Fitting a nanobody to a DUF448 protein

The site on this DUF448 domain-containing protein from Bacillota posed a problem of mixed chemistry. Nonpolar side chains lay among charged ones, across helix, strand and loop, and a binder had to cover the first kind without stranding the second away from water.

Target sequence: MKERKVPMRRCIGCMESKEKHCLIRIVNCDGSLKADPKGKANGRGTYVCADNIKCLEKAFKRKSFERNLNVAVSDENKAELLRQVKELSEMNER

Starting nanobody: QVQLQESGGGLVAAGGSLRLSCAASGNDSDIFFMGWYRQAPGKERELVASINNFGATKYADSVKGRFTISRDNAKNTVYLAMASLKPEDTAVYYCAARADYTPGRRGYYPSDYDYWGQGTQVTVSS

Folding the sequences together gives this model.
């Protein structure tokens, strides 16, 4: 019997498990959180839904990145990460 | 290095449908976004539609509701379903791709793309 393995990860905003390609990986890069949409950055990461910015906002409110990645998250870093994730989930007109 | 191969072009009557395909090959299997551009004689190459690896899409206003871009990430293949075709849709259609993620590059401009196909002709007769 041939089994198909679909990589699954949990969004730290809504806590639902989804296929990895539905999620944007967030990594701690030298003390700063960054989006890693190709999943190739070194280090420990967490995931948020690619199609719902509210998952990222929930993770910020609950301090989920601080707890899971052992990182201090500045307001500047939150703003930049929101910009990055919004860009990845939207294909805006000029 | 990525090579792009378009297929599915041809001659079709106004009101008809076509489906273009573009397969990406090479050792860079992780393509960040892909898109379709078209160029009519004497005009600049213009965006038709683009799609990133999360499925977010962008369409030119002139094709919204008629064209649908889709993507099979496992095959590194992008498709353009074209319906309700008009003579104004006559052009060479080019597939384009960008492998790397760079913040601010969203696939809206030709300069956002690193790789281009050779093009496939779509001709819509009245």
């Amino acid at each position: 019997m041939k089994e198909r393995k679909v990589p699954m990860r949990r969004c730290i905003g809504c806590m639902e498990s989804k296929e990895k390609h539905c999620l944007i990986r967030i990594v701690n890069c030298d003390g700063s959180l960054k989006a890693d949409p190709k999943g190739k950055a070194n280090g420990r990461g967490t995931y948020v839904c690619a199609d719902n910015i509210k998952c990222l906002e929930k993770a910020f409110k609950r301090k989920s990145f601080e707890r899971n990645l052992n990182v201090a998250v500045s307001d500047e870093n939150k703003a930049e990460l929101l910009r990055q994730v919004k860009e990845l989930s939207e294909m805006n007109e000029r | 290095q990525v090579q792009l191969q378009e297929s599915g072009g041809g001659l079709v009557a106004a009101g008809g449908s076509l489906r273009l395909s573009c397969a990406a090959s090479g050792n860079d299997s992780d393509i960040f976004f892909m898109g379709w551009y078209r160029q009519a004689p004497g005009k600049e190459r213009e965006l038709v539609a683009s799609i990133n690896n999360f499925g977010a899409t962008k369409y030119a206003d002139s094709v919204k509701g008629r064209f649908t871009i889709s993507r099979d990430n496992a095959k590194n293949t992008v498709y353009l379903a074209m319906a309700s075709l008009k003579p104004e849709d006559t052009a060479v259609y080019y597939c384009a791709a960008r492998a790397d993620y760079t913040p601010g590059r969203r696939g809206y401009y030709p300069s956002d793309y690193d790789y281009w196909g050779q093009g496939t002709q779509v001709t819509v007769s009245s």

Nothing was measured in a lab: every structure and every effect described here was computed. Positions are numbered sequentially along each chain, not by an antibody scheme.

At the start, the binder's F32, F54 and Y101 lay against the target's P37 and L88, while N52 and A56 met the target's M91. Each variant was built on the baseline, the best design so far, and compared with it.

With A to T at position 56, in CDR2, predicted affinity declined. The alanine had rested on the target's M91, and the variant could not be placed reliably on the target. Threonine's branched, partly polar side chain may have fitted poorly there.

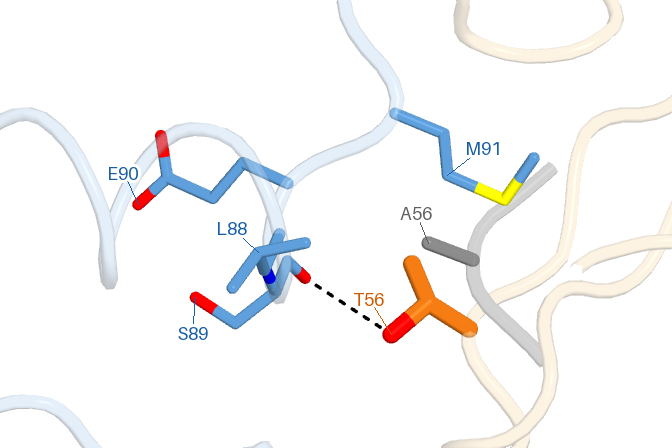
A to T at binder position 56 near target L88 and M91, with the old side chain gray, the new one orange and target residues blue. These views use one predicted model apiece and draw its polar contacts as dashes; the text counts only contacts that most of the models share.

F to M at position 32, in CDR1, likely made a better binder and became the baseline. The ring had touched the target's P37 and L88, whereas methionine touched P37 and K38. The binder's D28 also gained a salt bridge to K38, D30 packed against that lysine, and Y101 reached the target's A35. A flexible chain perhaps let its neighbors settle closer.

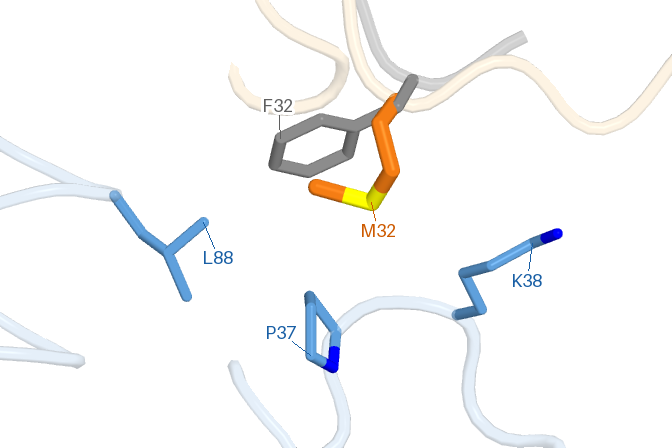
F to M at binder position 32, with target P37, K38 and L88.

F to W at position 54 with K to I at position 58 was predicted to reduce affinity sharply. No dependable pose emerged. F54 had nestled among the target's I24, P37, A50 and L88, while K58 only grazed the target. Crowding by tryptophan was plausible, but the swaps were not separated.

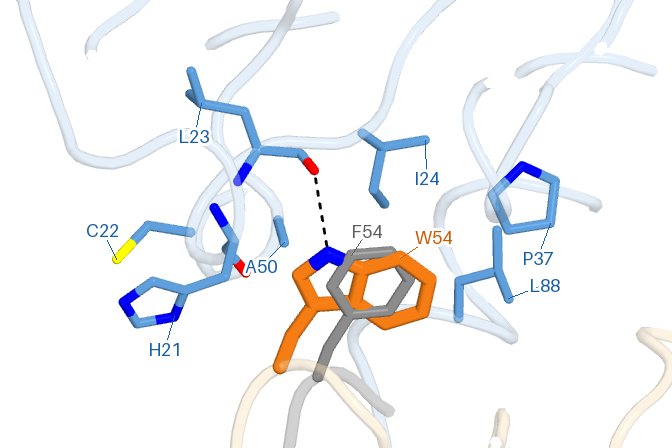
F to W at binder position 54, with target I24, P37, A50 and L88.

For Y to R at position 101, in CDR3, the prediction was a steep decline. Tyrosine had covered the target's A35, P37 and L88, and arginine left the pose uncertain. That nonpolar patch probably offered a charge little in return for leaving water.

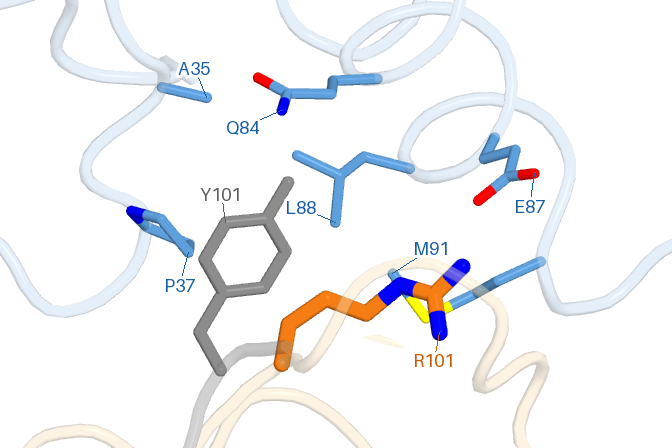
Y to R at binder position 101, with target A35, P37 and L88.

Modelling D to E at position 100 suggested essentially unchanged binding, so the baseline stayed. Aspartate had only brushed the target's K38, and glutamate found no lasting partner. The binder's Y108 lost its packing on the target's M91 at no evident cost.

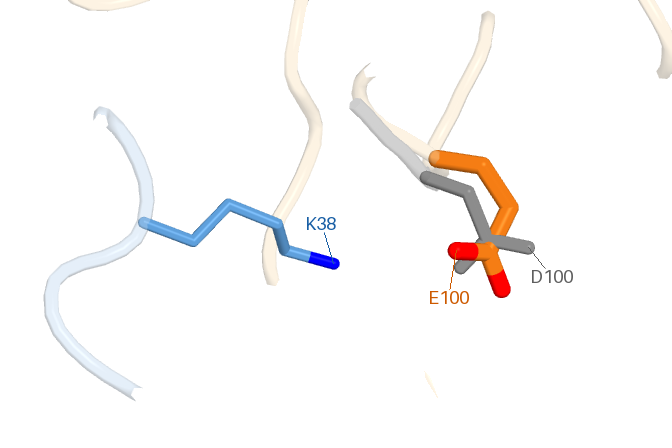
D to E at binder position 100, with target K38.

K to M at position 58 with G to R at position 104 looked, by prediction, like a large step backward. The binding pose became unreliable. Unlike the marginal K58, G104 had made a backbone hydrogen bond to the target's E87. Glycine permits backbone shapes that arginine resists, though either swap could have been responsible.

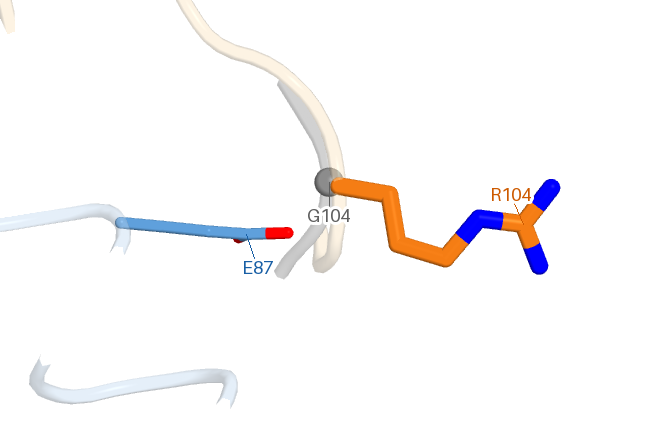
G to R at binder position 104, laid onto the earlier design's pose, with target E87.

In silico, Y to D at position 101 sent affinity far below the baseline. The ring that covered the target's A35, P37 and L88 was gone, and no convincing pose remained. Both charges had now fared badly, suggesting that the patch needed a broad, uncharged partner.

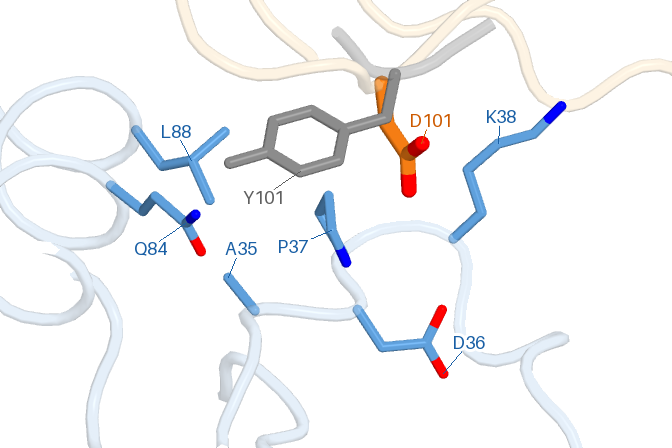
Y to D at binder position 101, laid onto the earlier design's pose, with target A35, P37 and L88.

K to H at position 58 with Y to F at position 101 likely made a much poorer binder. The model gave no trustworthy pose, although K58 had hardly engaged the target and phenylalanine kept the ring. The old contacts did not explain the loss.

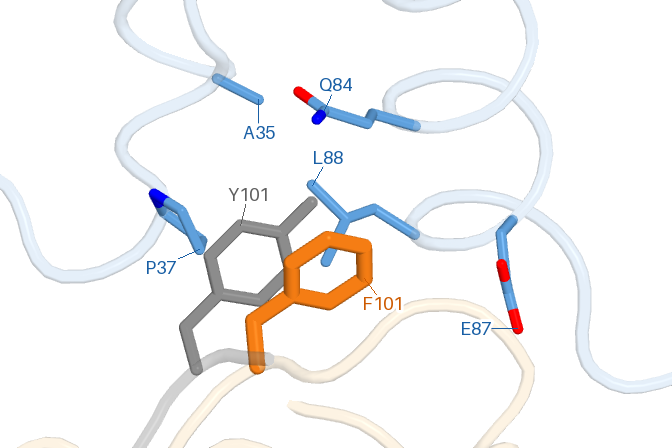
Y to F at binder position 101, with target A35, P37 and L88.

S to V at position 50 with Y to W at position 101 was predicted to enhance affinity, and both entered the baseline. Valine packed against the target's M91, which serine had scarcely reached. Tryptophan kept the target's A35, P37 and L88 and added Q84, which the binder's P103 released. The binder's D100 gained a salt bridge to the target's K38. Both swaps added nonpolar surface, so neither could take sole credit.

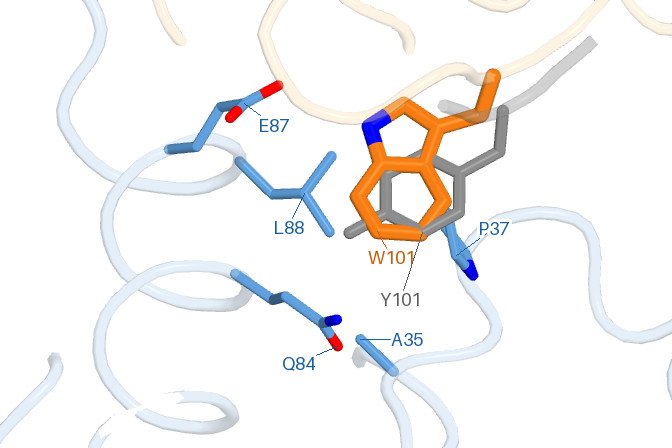
Y to W at binder position 101, with target A35, P37, Q84 and L88.

For K to S at position 58, computed affinity showed no real departure from the baseline, and lysine stayed. It had skimmed the target's M91 and N92, while serine packed on M91 and hydrogen-bonded to the N92 backbone. New contacts did not guarantee a predicted gain.

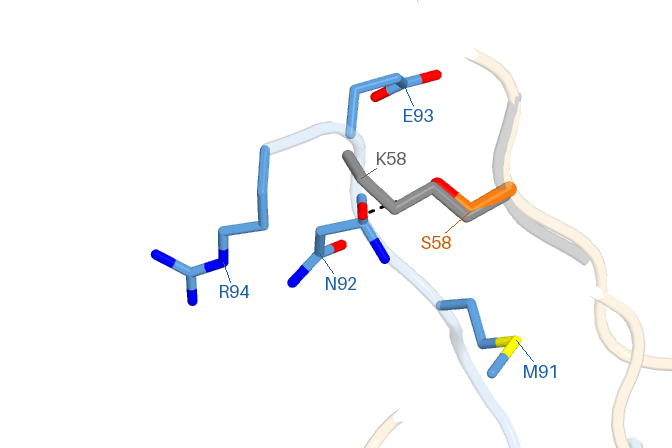
K to S at binder position 58, with target M91 and N92.

Modelling N to I at position 52 with T to L at position 57 suggested far poorer binding. No pose could be trusted. N52 had hydrogen-bonded to the target's L88 backbone and packed on M91, while the backbone of T57 bonded to the target's N92. Isoleucine's side chain cannot hydrogen-bond, a possible cause that this pair did not isolate.

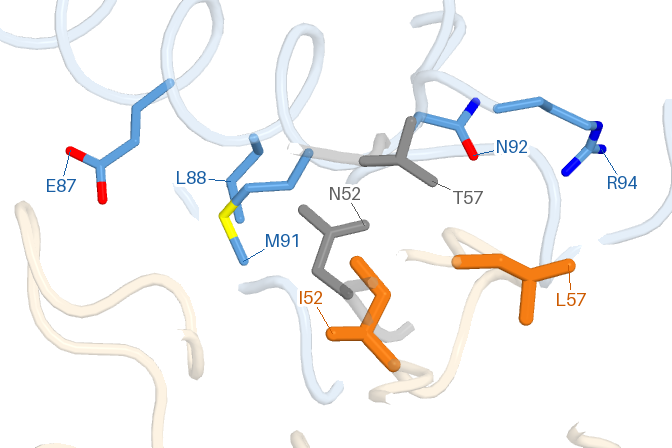
N to I at binder position 52 and T to L at 57, with target L88, M91 and N92.

V to S at position 50 with Y to D at position 108 looked like a step backward in the prediction. Serine withdrew from the target's M91, and aspartate lost both tyrosine's packing on M91 and its hydrogen bond to that backbone. A new hydrogen bond from the binder's W101 to the target's E87 did not compensate. Uncovering M91 probably mattered.

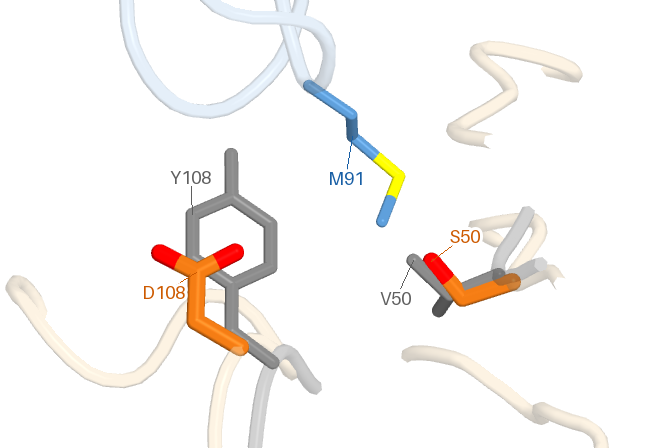
V to S at binder position 50 and Y to D at 108, with target M91.

With W to N at position 101, computed affinity fell steeply. Tryptophan had spanned the target's A35, P37, Q84 and L88, while asparagine gave no settled pose. Being uncharged was apparently not enough for a small, polar side chain.

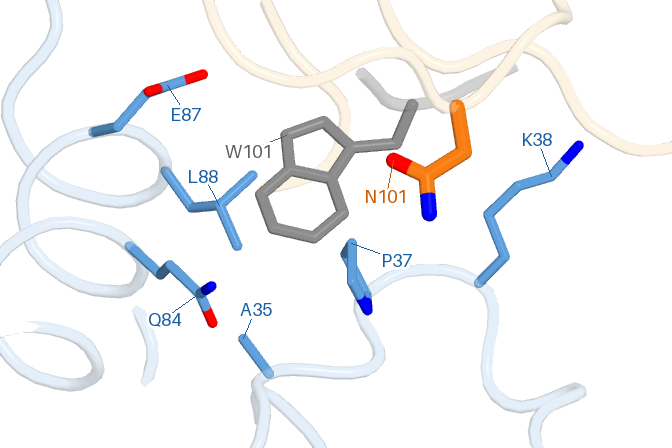
W to N at binder position 101, laid onto the earlier design's pose, with target A35, P37, Q84 and L88.

R to K at position 105 likely bound on par with the baseline and was not kept. Both side chains were positive, and both made only glancing contact with the target's E87.

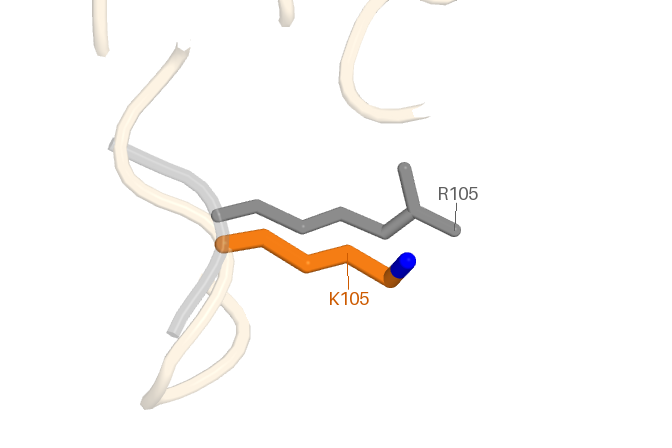
R to K at binder position 105, with no target residue close enough to be drawn.

N to K at position 53, in CDR2, was predicted to enhance affinity and joined the baseline. Asparagine had hovered near the target's H21 and P37, whereas lysine hydrogen-bonded to the P37 backbone, presumably helped by its length. The binder's R106 gained a hydrogen bond to the target's E93 backbone, while D30 lost its salt bridge to the target's K40.

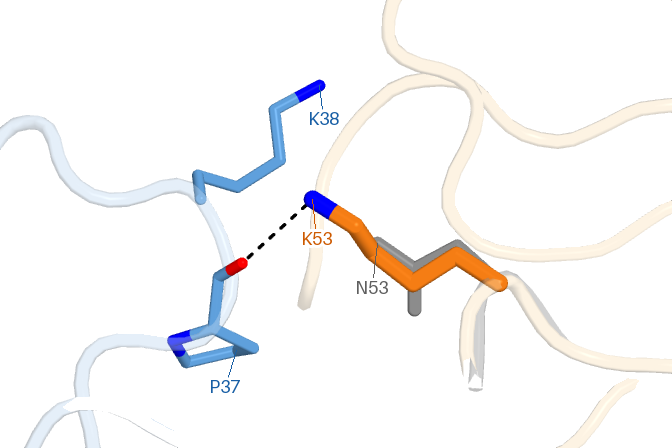
N to K at binder position 53, with target P37 and K38.

For W to Y at position 101, the prediction was little change, and tryptophan stayed. Tyrosine kept the target's P37 and L88 but gave up A35, Q84 and the hydrogen bond that tryptophan now made to E87. Those extras seemed dispensable, hinting that V50 had contributed to the earlier joint gain.

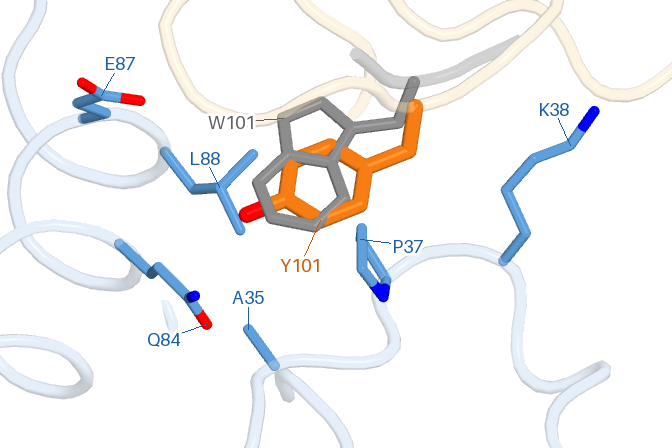
W to Y at binder position 101, with target A35, P37, Q84, E87 and L88.

Modelling D to H at position 30 with W to F at position 101 suggested much poorer binding. Histidine packed on the target's K40, giving up aspartate's packing and backbone hydrogen bond to K38. Phenylalanine kept only the target's P37 and L88, and the binder's R106 lost its bond to the target's E93. Tyrosine had managed with the same reduced contacts, so either the change at position 30 or phenylalanine's lack of a polar group may have mattered.

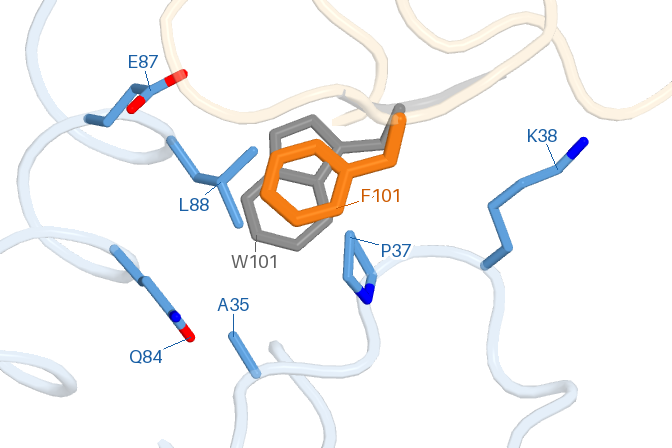
W to F at binder position 101, with target P37, E87 and L88.

The best design carried F to M at position 32, S to V at 50, N to K at 53 and Y to W at 101. It was predicted to bind far better than the start, with a confidently modelled interface.

Final nanobody: QVQLQESGGGLVAAGGSLRLSCAASGNDSDIMFMGWYRQAPGKERELVAVINKFGATKYADSVKGRFTISRDNAKNTVYLAMASLKPEDTAVYYCAARADWTPGRRGYYPSDYDYWGQGTQVTVSS

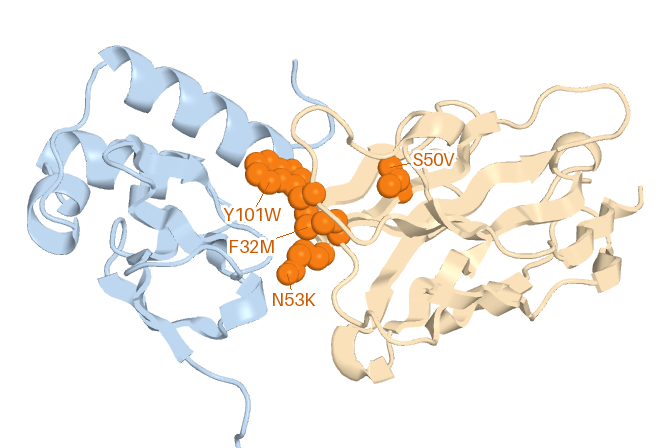
The whole final complex, with the target pale blue, the binder pale orange and side chains that differ from the start as orange spheres.

Overall, the predictions favored covering two nonpolar areas of the target. Around its P37 and L88, the binder did best with flexible M32, aromatic F54, and tryptophan or tyrosine at 101. Around the target's M91, the preferred design used compact V50 and A56 alongside N52 and Y108. Polar contacts framed these areas: binder K53 and N52 bonded to the target's backbone, D30 and D100 engaged its K38, and the G104 backbone held its E87.

The predictions argued most clearly against charged or small polar residues at binder position 101 and threonine at 56. Phenylalanine at 101 and swaps at 30, 52, 54, 57, 104 and 108 fared badly only in pairs, so they called for caution. Serine at 58 and like-charged swaps at 100 and 105 were tolerated but offered no predicted gain.